Changes to an antibody Fv directed at a DUF4926 protein

The target is a DUF4926 domain-containing protein from Chloroflexales, possibly a single domain of it: MNVEDMLPKYRHGDRVRIDPSVETLPALPSYQGVIIEAIPSHAEQRMGYNLQIDGDIRQARRWFFYEDQLTLVSS

The starting Fv, numbered sequentially along each chain, is: VH: QVQLQESGPGLVAPSQSLSITCTVSGFSLTSKGVNWVRQPPGKGLEWLGMITHDGNTNYNSALKSRLSISKDNSKSQVFLKMNSLHTDDTARYYCARYHGLQMDYWGQGTTLTVSS VL: DIVLTQSPASLSASVGETVTITCRASGNINKILAWYQQKQGKSPQLLVYYADQLEDGVPSRFSGSGSGTQYSLKINSLQPDDFGSYYCQHDYGLPLTFGGGTKLEIK

All structures and binding effects described here come from computation rather than measurement.

1. The first variant combines heavy His53→Tyr with light Leu54→Trp. In CDR-H2, His53 hydrogen-bonds to target Glu44 and rests against Arg46, while Leu54 in CDR-L2 grazes target Arg58. Relative to the starting design, predicted binding improves, and the variant becomes the template for further changes. Tyr53 packs against both Glu44 and Arg46, and Trp54 against Arg58. Broad aromatic faces plausibly suit these long charged side chains, although neither change is tested alone.

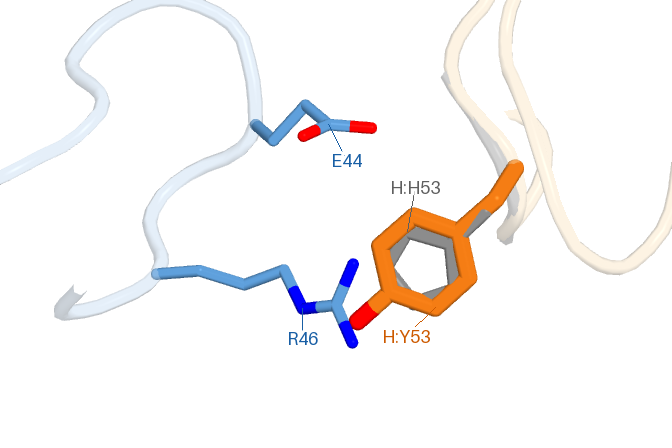
Heavy His53→Tyr beside target Glu44 and Arg46, with the old side chain gray, the new one orange and target residues blue. Here and below, any dashes link polar atoms that lie close in one sampled model; the text counts only contacts that most of the models share.

2. Heavy Met50→Trp replaces a residue lying against target Ala43, and heavy His99→Phe one that brushes target Tyr66. The pair is predicted to reduce binding and is set aside. Trp50 reaches Glu44 as well as Ala43, but heavy Thr52 loses Glu44 and heavy Tyr98 loses target Ser41 and Ala43. The bulky indole may crowd its neighbours, while Phe99 makes only slight contact.

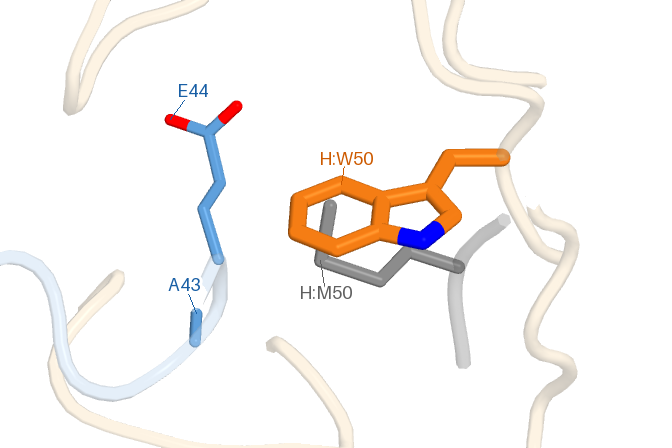
Heavy Met50→Trp beside target Ala43 and Glu44.

3. Heavy Tyr98→His and Gly100→Asn, both in CDR-H3, accompany light Gly93→Ser. Tyr98 hydrogen-bonds to target Ser41 and covers Ala43 and Glu44, the Gly100 backbone bonds to target Tyr66, and Gly93 skims target His42. Once these changes are made, the modelled interaction is strengthened, and all are kept. His98 hydrogen-bonds to Glu44, as do the backbones of heavy Gly33 and Tyr53. Asn100 retains the Tyr66 bond and adds packing on target Phe64; Ser93 remains peripheral. The smaller ring at 98 may let Glu44 settle among hydrogen-bond donors.

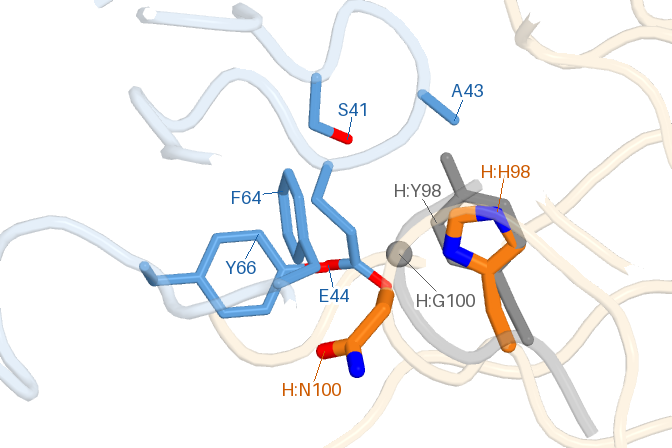
Heavy Tyr98→His and Gly100→Asn with target Ser41, Ala43, Glu44, Phe64 and Tyr66.

4. Heavy Tyr53→Asp is paired with light Tyr92→Phe. Tyr53 lies against target Arg46 and bonds to Glu44 through its backbone, whereas Tyr92 hardly meets target His42. The predicted strength of binding shrinks sharply, so the template stands. Phe92 gains a backbone bond to His42 and Asp53 a salt bridge to Arg46, but the new carboxylate sits near Glu44, which loses its bonds to heavy Gly33 and His98. Repulsion probably outweighs the salt bridge.

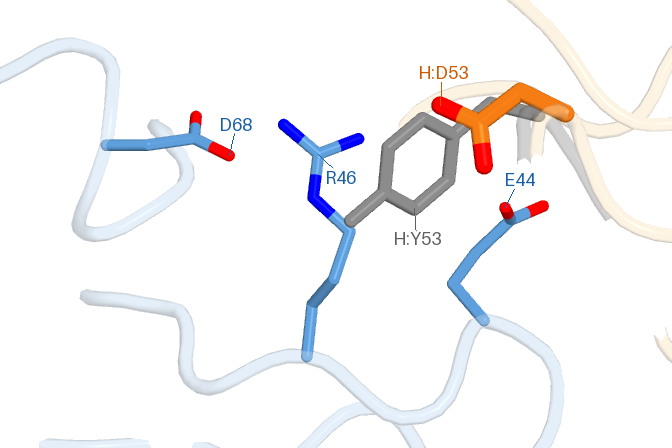
Heavy Tyr53→Asp among target Glu44, Arg46 and Asp68.

5. Heavy Asn58→Thr alters a residue bonded to the backbone of target Ala43, and light Trp54→Leu restores the original residue where tryptophan packs on target Arg58. Judged against the template, the computed hold on the target is firmer, and both changes are carried forward. Neither new side chain makes a steady contact, so the contacts do not explain the gain. The tryptophan introduced in variant 1 appears dispensable.

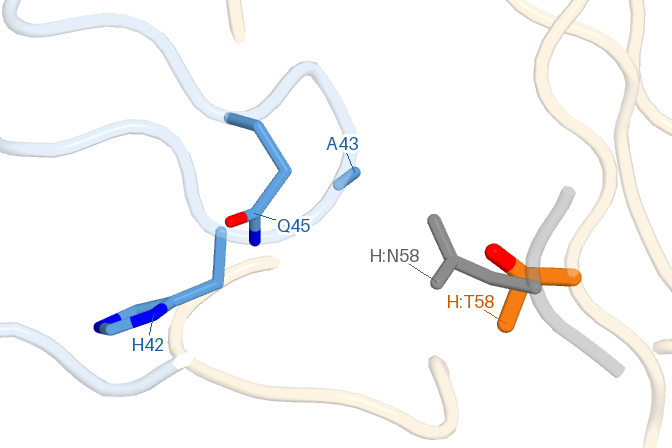
Heavy Asn58→Thr near target His42, Ala43 and Gln45.

6. Heavy His98→Gln and Leu101→Tyr both fall in CDR-H3, where His98 bonds to and packs on target Glu44 and Leu101 rests on target Ser41 and Phe64. Predicted binding is greatly diminished, and the pair is discarded. No reliable pose emerges, so any explanation is tentative: glutamine may not replace the ring against Glu44, or tyrosine may be too large for the leucine's place.

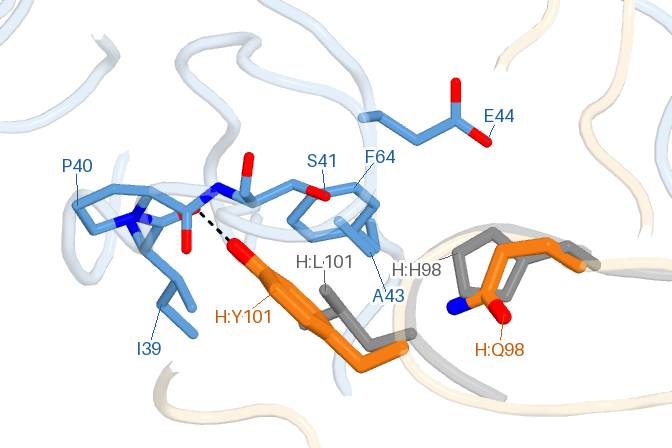
Heavy Leu101→Tyr and His98→Gln with target Ile39, Ser41, Glu44 and Phe64.

7. Heavy Met50→Ile changes the residue against target Ala43, and heavy Asp54→Asn one with no lasting target contact. Relative to the template, modelled binding improves, and this variant takes its place. Ile50 still packs on Ala43, now joined by heavy His98 and light Leu96 as light Leu94 withdraws. A compact branched side chain may seat the alanine's methyl group better. Asn54 still makes no steady contact, but removing a negative charge from the loop facing target Glu44 could also help.

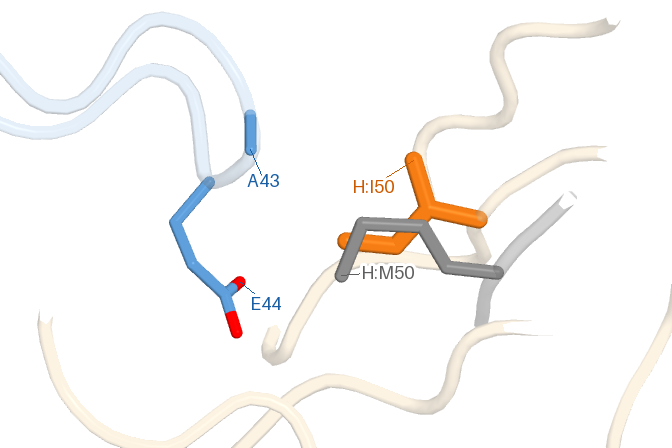
Heavy Met50→Ile beside target Ala43 and Glu44.

8. Heavy Thr52→Arg and Asn56→Leu are combined with light Tyr92→Gln. Thr52 packs on target Glu44, Asn56 hydrogen-bonds to and lies against target Gln45, and Tyr92 grazes target His42. The prediction is reduced binding, and none is retained. Arg52 bonds to the backbone of His42 and Ala43, and Gln92 stays marginal. Leu56 cannot hydrogen-bond to Gln45, and light Asn30 loses its bond to target Glu37; these losses may outweigh the arginine's additions.

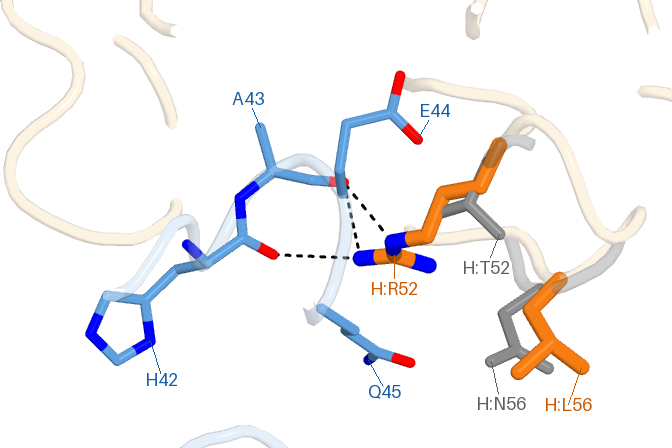
Heavy Thr52→Arg and Asn56→Leu along target His42, Ala43, Glu44 and Gln45.

9. This variant carries heavy Tyr53→Gln, His98→Arg and Asn100→Val. Tyr53 engages target Glu44 and Arg46, His98 covers Ala43 and Glu44, and Asn100 meets Phe64 and Tyr66. With these changes, the predicted interaction is severely undermined, and the template is kept. The complex cannot be modelled with confidence. Although arginine complements glutamate in charge, losing both rings beside Glu44 may remove the shape that accommodates it.

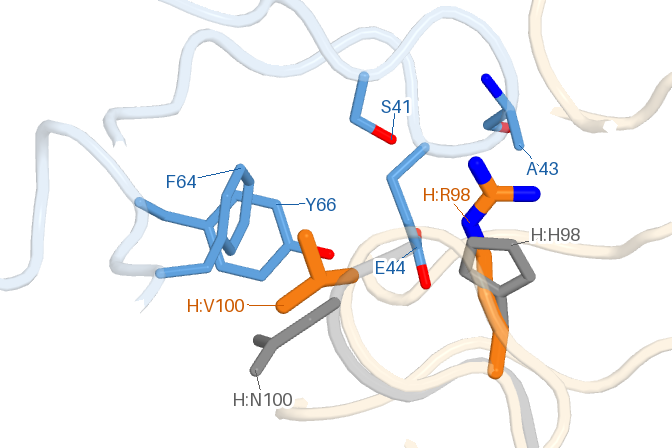
Heavy His98→Arg and Asn100→Val, laid onto the template's pose, with target Ala43, Glu44, Phe64 and Tyr66.

10. Heavy Gly33→Asp, in CDR-H1, comes with light Asp91→Gly, in CDR-L3. The Gly33 backbone bonds to target Glu44, and Asp91 only brushes target Ala43. Computed binding strength shrinks drastically, and the variant is dropped. Its pose is uncertain, but a side chain at 33 could obstruct Glu44, and an acidic one would also repel it. Asp91 might separately support its own loop.

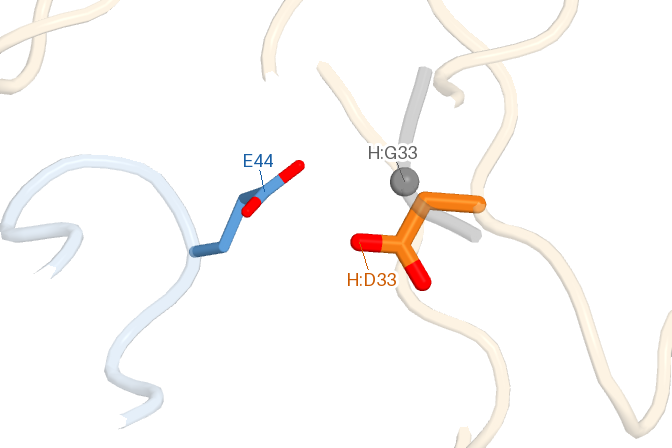
Heavy Gly33→Asp beside target Glu44.

11. Heavy Thr52→Gly and Tyr53→Thr are made with light Leu94→Val. Both heavy residues pack on target Glu44, Tyr53 also meets Arg46, and Leu94 lies against target His42. Against the template, the predicted hold is much looser, so the changes are not adopted. Val94 preserves its contact, but Gly52 scarcely reaches Glu44 and Thr53 scarcely reaches Arg46. The smaller residues probably leave Glu44 poorly enclosed, and new bonds from heavy Thr58 to target Ala43 and Gln45 do not compensate.

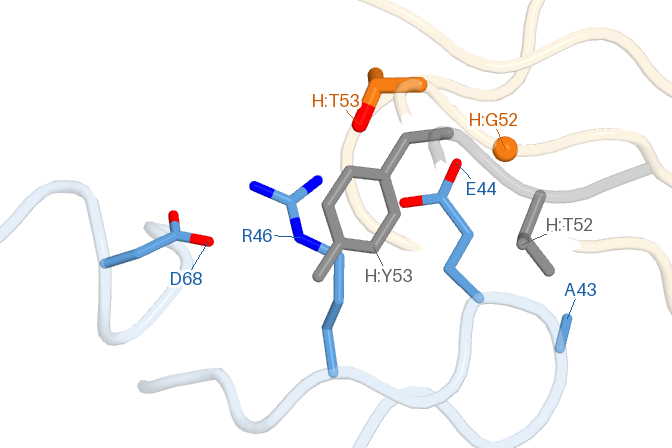
Heavy Tyr53→Thr and Thr52→Gly with target Ala43, Glu44 and Arg46.

12. Heavy Leu101→Phe joins light Tyr50→Arg and Tyr92→His. Leu101 rests on target Ser41 and Phe64, Tyr50 packs on target Ile39, and Tyr92 skims target His42. Modelled binding is strongly diminished, leaving the template in place. Phe101 spreads onto target Ile39 and Pro40, Arg50 bonds to target Asn50, and His92 remains marginal. Light Ile32 and Asn30 lose Ile39 and Glu37 respectively, suggesting that the larger ring may displace the light chain.

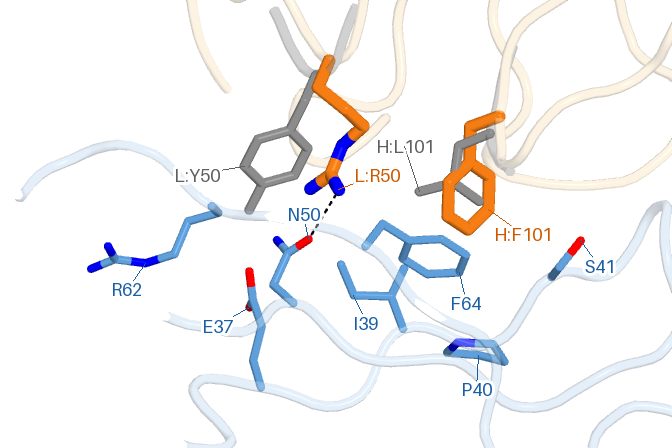
Heavy Leu101→Phe and light Tyr50→Arg with target Ile39, Pro40, Ser41, Asn50 and Phe64.

13. Heavy Ser31→Trp and Gly33→Asn are combined with light Leu94→Tyr. The backbones of Ser31 and Gly33 bond to target Arg46 and Glu44 respectively, and Leu94 packs on target His42. Relative to the template, predicted binding deteriorates greatly, and the variant is set aside without a dependable pose. All three changes add bulk. Since neutral asparagine at 33 also accompanies a large loss, space may matter there as well as charge.

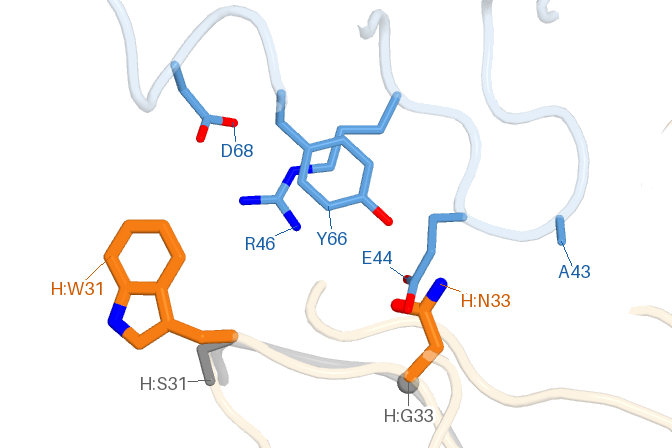
Heavy Ser31→Trp and Gly33→Asn, laid onto the template's pose, with target Glu44, Arg46 and Tyr66.

14. Light Tyr50→Arg is paired with light Gln53→Tyr in CDR-L2, where Tyr50 covers target Ile39 and Gln53 bonds to the backbone of target Arg62. The changes are predicted to do essentially nothing to binding, and the template remains. Both new residues bond to the Arg62 backbone, Arg50 also bonds to target Asn50, and Tyr53 packs on target Arg61. These gains may offset the lost Ile39 packing and the lost bond from light Asn30 to target Glu37. Arg50 alone is therefore unlikely to explain variant 12.

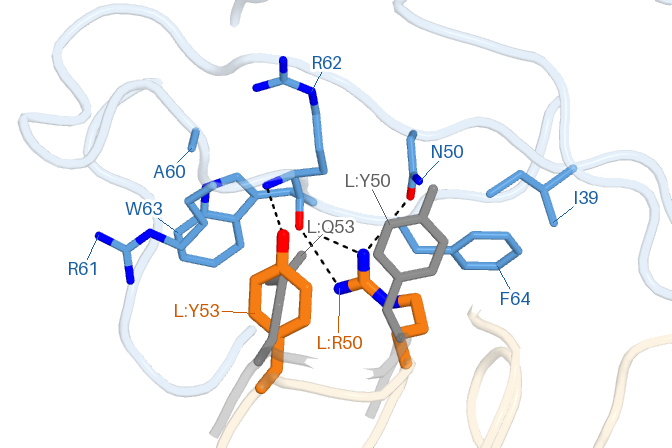
Light Tyr50→Arg and Gln53→Tyr with target Ile39, Asn50, Arg61 and Arg62.

15. Heavy Ile50→Met and Thr58→Asn restore starting residues, alongside light Glu55→Ala. Ile50 packs on target Ala43, Thr58 grazes target Gln45, and Glu55 has no steady contact. Once these changes are made, the computed interaction is greatly undermined, and they are discarded. Met50 still touches Ala43 and Asn58 regains its bond to that residue's backbone, but heavy His98 loses Ala43, heavy Asn56 its bond to Gln45, and light Asn30 its bond to target Glu37. This fits variants 5 and 7, although an indirect effect of Ala55 cannot be excluded.

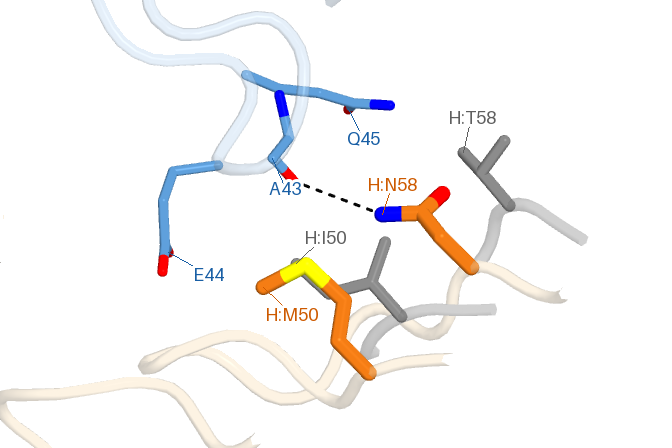
Heavy Ile50→Met and Thr58→Asn near target Ala43, Glu44 and Gln45.

16. Light Asn30→Ser, in CDR-L1, accompanies light Asp91→Val. Asn30 hydrogen-bonds to target Glu37, and Asp91 lightly touches target Ala43. Predicted binding strength shrinks steeply, no trustworthy pose is found, and the template is retained. Serine may be too short to reach Glu37, but variant 14 loses that bond without evident cost. Suspicion thus falls on replacing Asp91, as in variant 10.

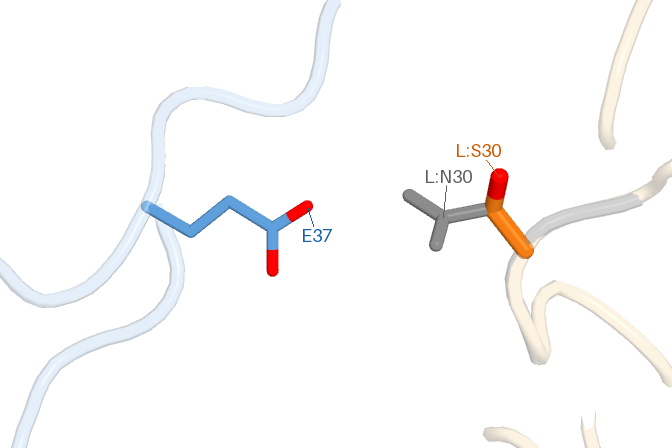
Light Asn30→Ser, laid onto the template's pose, beside target Glu37.

The best design overall is variant 7, whose sequence is: VH: QVQLQESGPGLVAPSQSLSITCTVSGFSLTSKGVNWVRQPPGKGLEWLGIITYNGNTTYNSALKSRLSISKDNSKSQVFLKMNSLHTDDTARYYCARHHNLQMDYWGQGTTLTVSS VL: DIVLTQSPASLSASVGETVTITCRASGNINKILAWYQQKQGKSPQLLVYYADQLEDGVPSRFSGSGSGTQYSLKINSLQPDDFGSYYCQHDYSLPLTFGGGTKLEIK

It differs from the start by heavy Met50→Ile, His53→Tyr, Asp54→Asn, Asn58→Thr, Tyr98→His and Gly100→Asn, and by light Gly93→Ser. Its predicted binding is far better, and its interface is modelled with confidence.

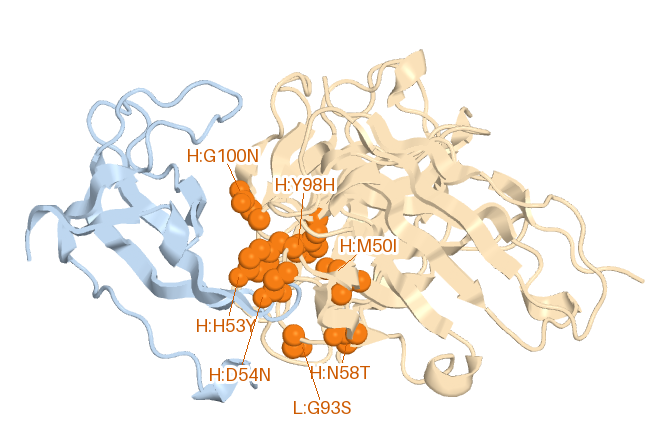
The final complex, with the target pale blue, the binder pale orange and side chains that differ from the start as orange spheres.

The predictions favor a binder that closely encloses the target's His42–Glu44 loop and the adjoining strand. For target Glu44 and Arg46, they favor glycine at heavy 33, threonine at 52, tyrosine at 53 and histidine at 98, combining backbone hydrogen bonds with ring packing. Target Ala43 suits a compact hydrophobic residue such as heavy Ile50, preferably with threonine at heavy 58, and target Gln45 suits the amide of heavy Asn56. Heavy Asn100 and Leu101 cover target Phe64, while the light chain supplies hydrophobic contacts to target Ile39 and His42 and shows some tolerance in CDR-L2.

The predictions disfavor acidic groups near target Glu44, large rings at heavy 50 or 101, shrinking heavy 52 and 53, and replacing heavy Gly33, heavy His98 or light Asp91. Because every variant combines changes, each of these preferences is an inference. Together they suggest that preserving the fit around target Ala43 and Glu44 matters more than adding contacts.